Designing a minibinder against a transposase IS200-like domain

The target is a transposase IS200-like domain-containing protein from Bacillota.

Target sequence: MDNSYHRHNRRKYSLKVHIVLVTKYRKQLLKGSIADDVKQKIFDIANTRGYEIITMETDHMHFLISYDTTDRVCDIVKIVKQETTYYLWQKYGSFLSKQYWKKRIFWSDEYFACSIGEVSSATIQKYIESQG

Starting binder sequence: DRERIRRLLRRTEEARDPEEKRRLLIELVRAMIEARGGGEAGEIANFMLLALEKMRDFSSPDMQEAFMIYVRYLIRALGLLTAAEIEEERRRRQ

The predicted pose of the binder on its target:
Amino acid sequence: MDNSYHRHNRRKYSLKVHIVLVTKYRKQLLKGSIADDVKQKIFDIANTRGYEIITMETDHMHFLISYDTTDRVCDIVKIVKQETTYYLWQKYGSFLSKQYWKKRIFWSDEYFACSIGEVSSATIQKYIESQG
Amino acid sequence: DRERIRRLLRRTEEARDPEEKRRLLIELVRAMIEARGGGEAGEIANFMLLALEKMRDFSSPDMQEAFMIYVRYLIRALGLLTAAEIEEERRRRQ
């Protein structure tokens, strides 16, 4: 257990962010067991990392999470993408190799994220910069 | 308001030129704010508007789809169109 978790300046522990992930090339892959497994894997990642999943939409991946001010949204997205991609390729590798021929990918590099509460020009600029 | 939102959604779904799609998205998000712009969903809509206006390159189809996914969510969350109406406009594009 990490004792630094409770050191000080822990006054904003209900930050929320909407995250939208898109499959690479917008392939219609989030169906059936793949969709169920991605959903469950994101819950598992959240539980391990201390994020709280507030809502999750299954048709295209949109979820709302609560996170700690010591976490960065870009890092949260990176973790979710990496761990779900690895998991899906382990379980569905034969199918996915037909979709993403030469690379072990699943998600687009591009995503949308919006923190709820105070939205500022600096927050928007950081989001835009993280996409470039 | 419902008819305007639905018409703008249709046009936005159908748009193939990135800059036209960006312009229509901006127009759609503004209409959403005018109709139901308060609260948490309104803050998000304002963020989307600013992001769309500040973005230099909207040519990525994946980024376009990310914005479309979230706009569809917001339209439903604001009660501006039903899920069925939103899905119908999405399918018409196909």

All structures and outcomes described here are computed predictions that have not been checked by experiment.

The starting design is the first reference, and L50A, in binder helix 3, scores below it. L50 rests against target I124, whereas alanine keeps no steady contact. Binder A51 now meets I124, but probably cannot make up for the larger hydrophobic side chain. Leucine stays.

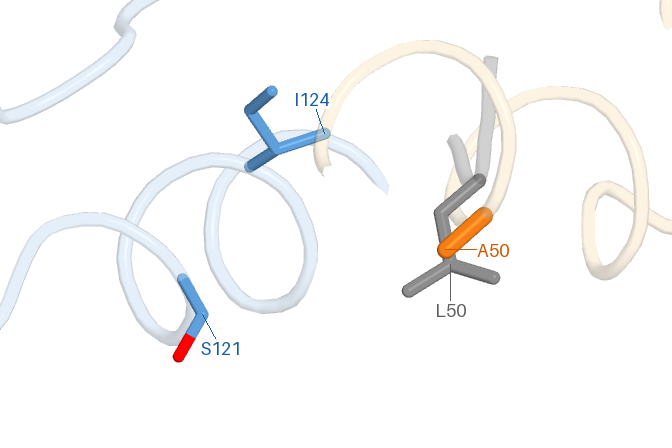
L50A near target S121 and I124, with the old side chain gray, the new one orange and target residues blue. In every panel, a dashed line is a polar contact in that particular model; a bond that most other predictions lack is treated as absent in the text.

Together, E40M, L50Y, A51Q and P61Y greatly reduce predicted binding and are discarded. In the reference, binder E40, L50 and P61 touch target I116, I124 and R26, respectively, while A51 only grazes the surface. The variant cannot be placed reliably on the target, so contacts cannot explain the loss.

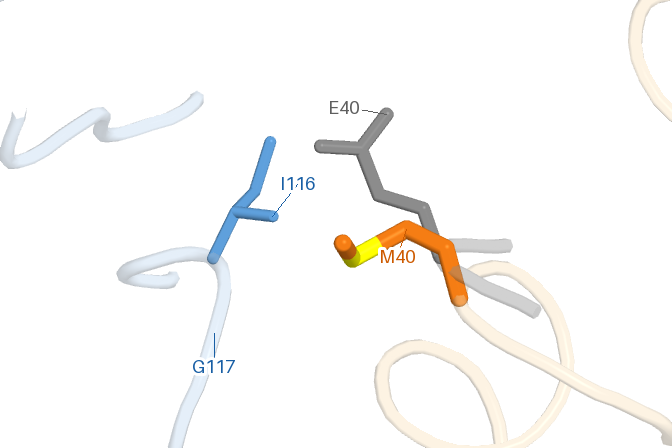
E40M near target I116 and G117, with the variant laid onto the reference pose.

With M48F, in helix 3, computed binding goes up, and this variant becomes the reference. Both side chains lie against target F112, but a rigid aromatic ring may fit it better than flexible methionine. Nearby, binder M63 gains target Y111 and F112, while binder F47 loses target F112 and C114.

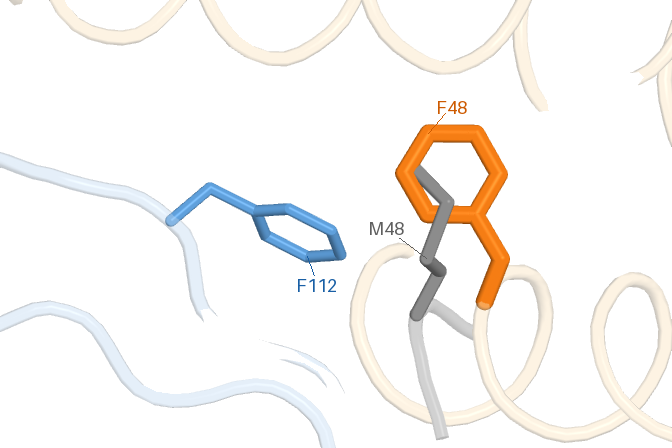
M48F beside target F112.

The helix 4 pair M63I and E65R scores far below the reference and is dropped. M63 spans target E110, Y111 and F112; isoleucine keeps only E110, adding a backbone hydrogen bond. R65 gains a hydrogen bond to target T23, but the binder shifts and its D62 loses a salt bridge to target R26. The lost packing and charge pairing probably outweigh the new bonds.

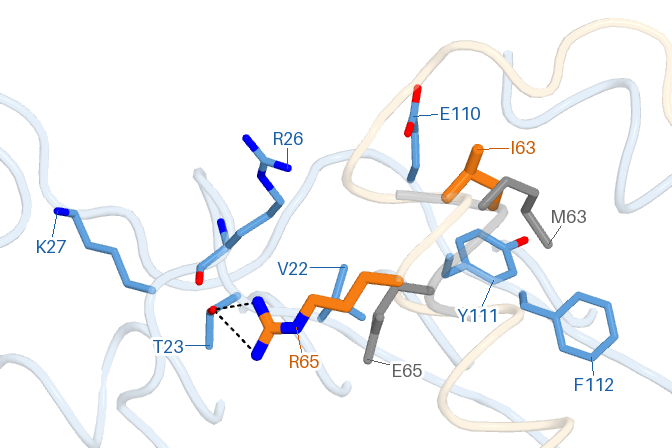
M63I and E65R among target T23, R26, E110, Y111 and F112.

Combining A51M with Y70F improves predicted binding, giving a new reference. Where alanine has no steady contact, M51 reaches target F112, Y127 and I128. F70, lacking tyrosine's hydroxyl, gives up target H62 but keeps H18, V20, F112 and C114 on the target's strands. Both mutations plausibly suit these largely nonpolar surroundings, though their contributions cannot be separated.

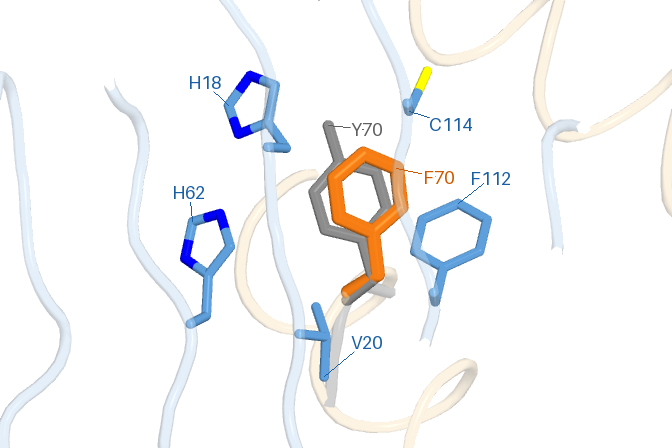
Y70F against target H18, V20, H62, F112 and C114.

F70V lowers computed binding, so phenylalanine stays. Valine still touches target F112 but loses H18, V20 and C114. It appears too short to cover the strand surface as the ring does, despite being hydrophobic.

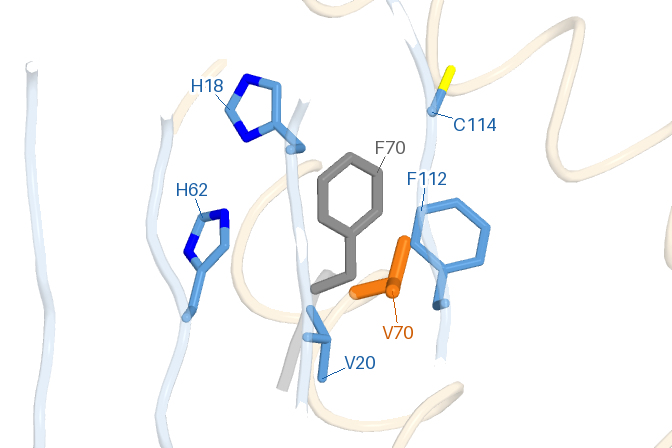
F70V with target H18, V20, H62, F112 and C114.

A variant carrying M55F and F70W scores far below the reference and is set aside. Binder loop position 55 has no steady contact before or after. W70 keeps the ring's partners and adds target H62, but the binder moves and its A66 leaves target V20. Tryptophan may be too bulky to let helix 4 settle.

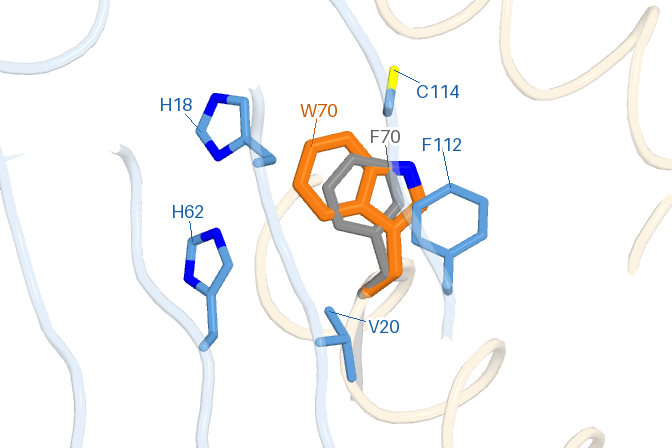
F70W near target H18, V20, H62 and F112, with the old binder laid onto the new pose.

With F47Q, M51A, K54S and I69V, predicted binding is improved, and all four enter the reference. Binder position 47 trades target S120 for G117, position 51 gives up its contacts, and position 54 still has no steady partner. V69 keeps target V20 and H60 and adds D59. The pose shifts and binder F67 reaches target I124, so the gain may reflect better overall seating; no single mutation can be credited.

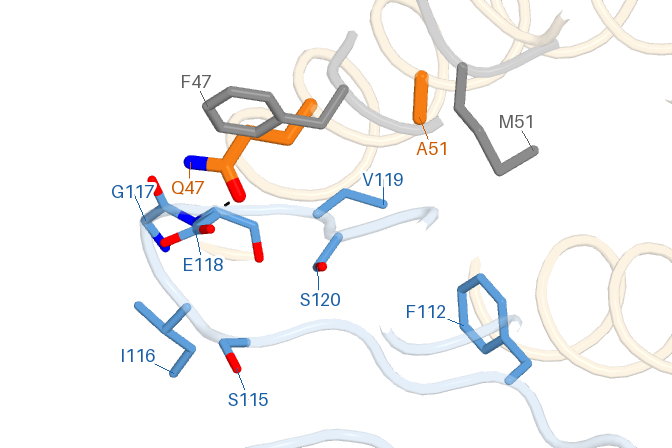
F47Q and M51A near target F112, G117 and S120.

F67Y with V69Y scores below the reference, and neither is kept. Y67 holds target F112 but loses I124. Y69 forms hydrogen bonds to target E57 and H62, yet binder A66 loses target V20 and binder R72 loses its salt bridge to target D59. New hydrogen bonds replace bonds to water, and may not repay such losses.

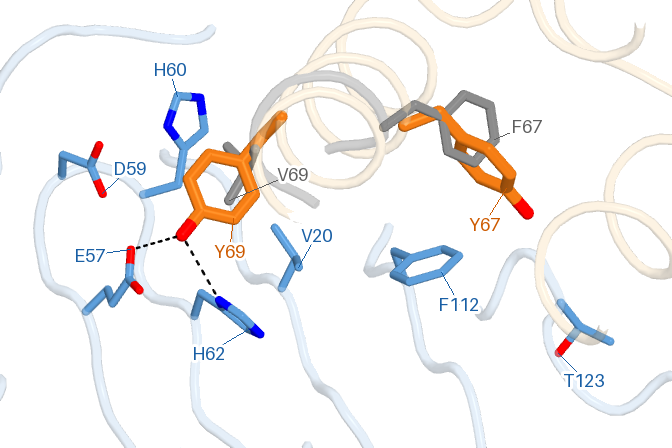
V69Y and F67Y among target V20, E57, D59, H62 and F112.

Under A66F and Y73R, computed binding falls sharply, so the reference stands. Binder A66 sits against target V20, and binder Y73 against target H18 and H62. Phenylalanine might crowd a closely packed spot, but without a dependable pose for the variant this is conjecture.

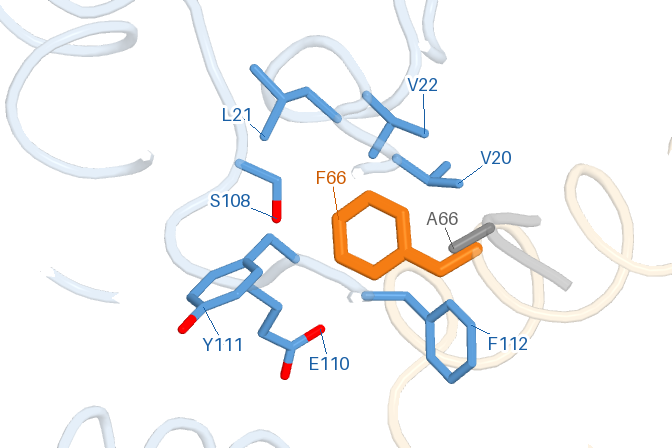
A66F near target V20, V22 and F112.

Pairing A66G with R76L strongly reduces predicted binding, and both are discarded. Glycine only brushes target V20, where alanine's methyl group rests, and leucine cannot replace arginine's salt bridge to target E57. Glycine also tends to destabilize helices. Any of these effects could contribute.

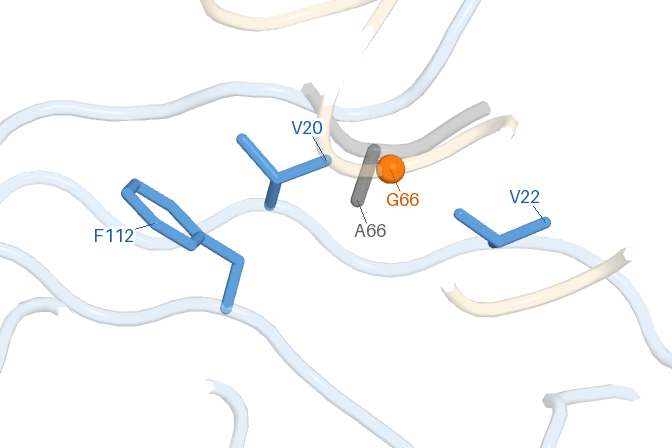
A66G beside target V20, V22 and F112.

E65R alone scores below the reference, so glutamate stays. E65 lies near the like-charged target D59, but reversing its charge puts it in conflict with target R26 instead. Although R65 hydrogen-bonds to the backbone of target T23, it loses target H60, and binder D62 again loses its salt bridge. An arginine here seems to disturb that pairing with R26.

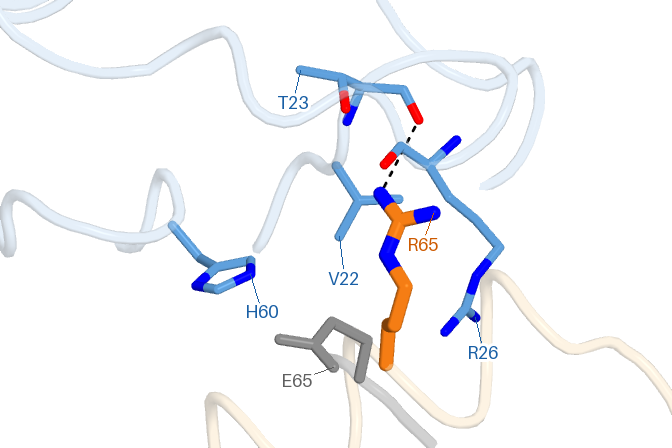
E65R among target V22, T23, R26 and H60.

The combination of M63I, E65R, F70I and Y73W sends computed binding far down and is dropped. It replaces four helix 4 residues that touch the target, including those covering target H18. No trustworthy pose emerges, leaving the cause unresolved.

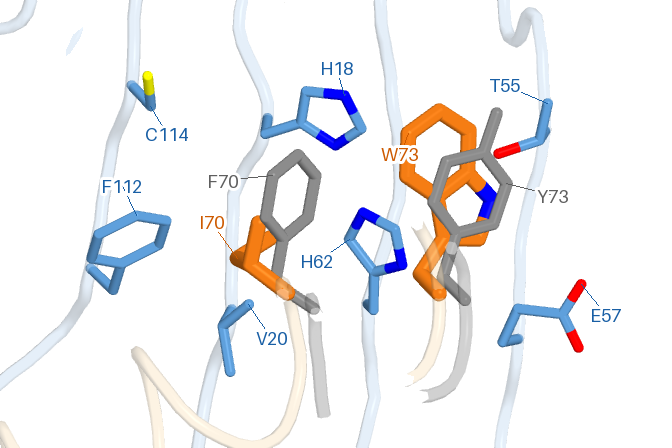
F70I and Y73W near target H18, V20, H62 and F112.

V69R scores far below the reference, so valine remains. Arginine still touches target V20 and H60 and adds a hydrogen bond to the backbone of target L21. However, binder R72 loses its salt bridge to target D59, and binder E65 loses target H60. As with tyrosine, a large side chain here appears to disrupt its neighbors.

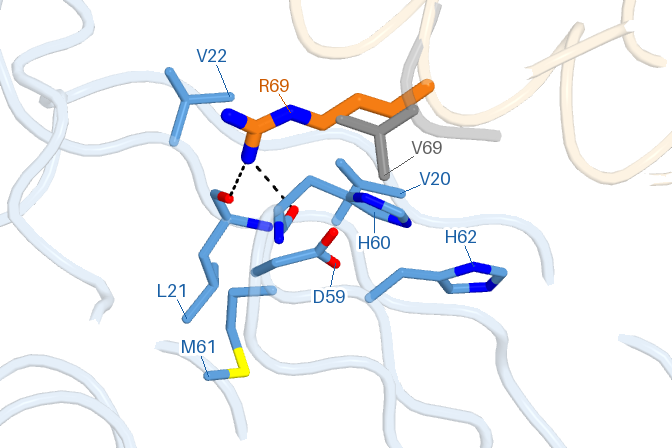
V69R among target V20, L21, D59 and H60.

When D62Y accompanies F70I, predicted binding is greatly reduced, and neither is retained. Binder position 62 exchanges its salt bridge to target R26 and hydrogen bond to target S108 for new packing and a bond to the backbone of target V20. I70 trades target C114 for V20. The binder shifts and its F48 leaves target F112, suggesting disruption well beyond the mutated sites.

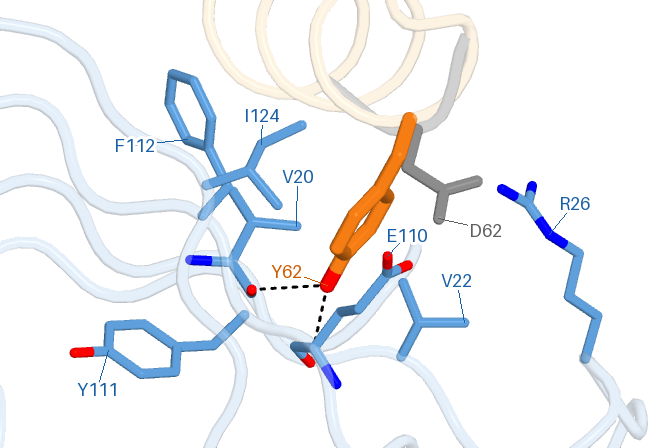
D62Y near target V20, V22, R26 and E110, with the old binder laid onto the new pose.

Y73D plus R90I brings computed binding down, leaving the reference in place. D73 hydrogen-bonds to target H60 and H62, but gives up the ring's contact with target H18 and puts negative charge near target E57. In helix 5, I90 removes a salt bridge to target D59. Both mutations probably suit this acidic patch poorly.

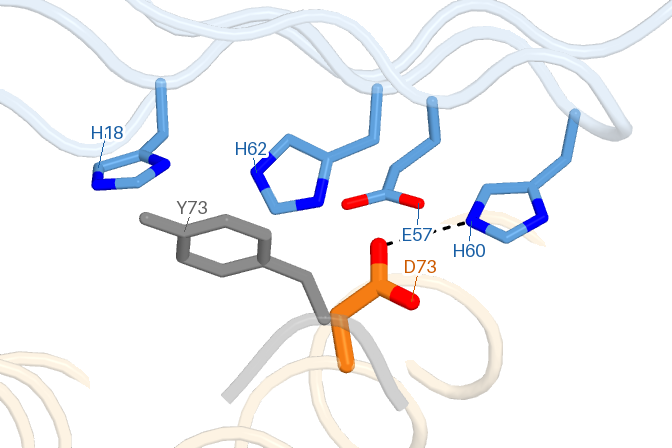
Y73D among target H18, E57, H60 and H62.

By itself, D62Y scores below the reference and is not kept. Tyrosine lies along target V22, K24, Y25 and R26 and hydrogen-bonds to the Y25 backbone, apparently too little to replace aspartate's salt bridge and bond to target S108. The drop is smaller than with F70I included, implying that isoleucine adds a cost in that pair.

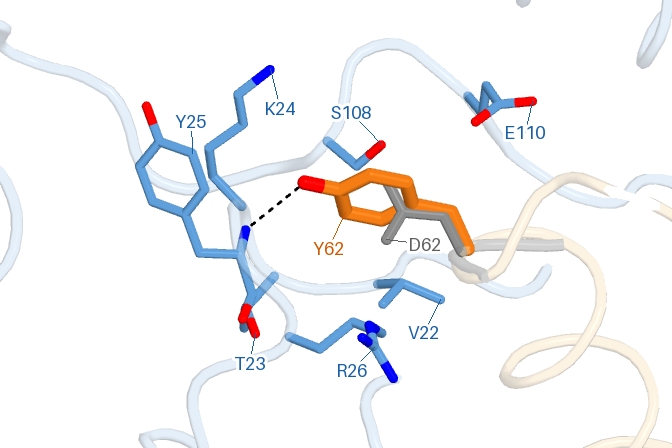
D62Y beside target V22, K24, Y25, R26 and S108.

The best design overall carries F47Q, M48F, K54S, I69V and Y70F, with position 51 back at alanine. It scores far above the start, and its interface is predicted with confidence.

Final binder sequence: DRERIRRLLRRTEEARDPEEKRRLLIELVRAMIEARGGGEAGEIANQFLLALESMRDFSSPDMQEAFMVFVRYLIRALGLLTAAEIEEERRRRQ

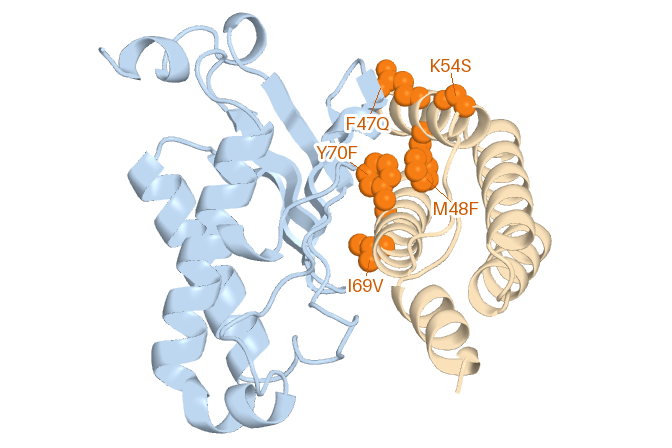
The final complex, with the target pale blue, the binder pale orange and side chains that differ from the start as orange spheres.

The predictions favor a binder whose helix 4 lays well-sized hydrophobic side chains across the target's strands. Binder F70 covers target H18, F112 and C114, and binder Y73 meets target H18 and H62. Binder M63 and F67, with F48 from helix 3, gather around target F112, while the compact binder residues A66 and V69 fit against target V20.

Around this core, the predictions favor complementary charges: binder D62 with target R26, binder R76 with target E57, and binder R72 and R90 with target D59. Single mutations argue against arginine at binder position 65 or 69, tyrosine at 62, valine at 70 and, in the starting design, alanine at 50. Combined mutations suggest, less firmly, avoiding tryptophan at 70, glycine or phenylalanine at 66, isoleucine at 63 and aspartate at 73. Extra hydrogen bonds are not favored when they cost existing packing or salt bridges.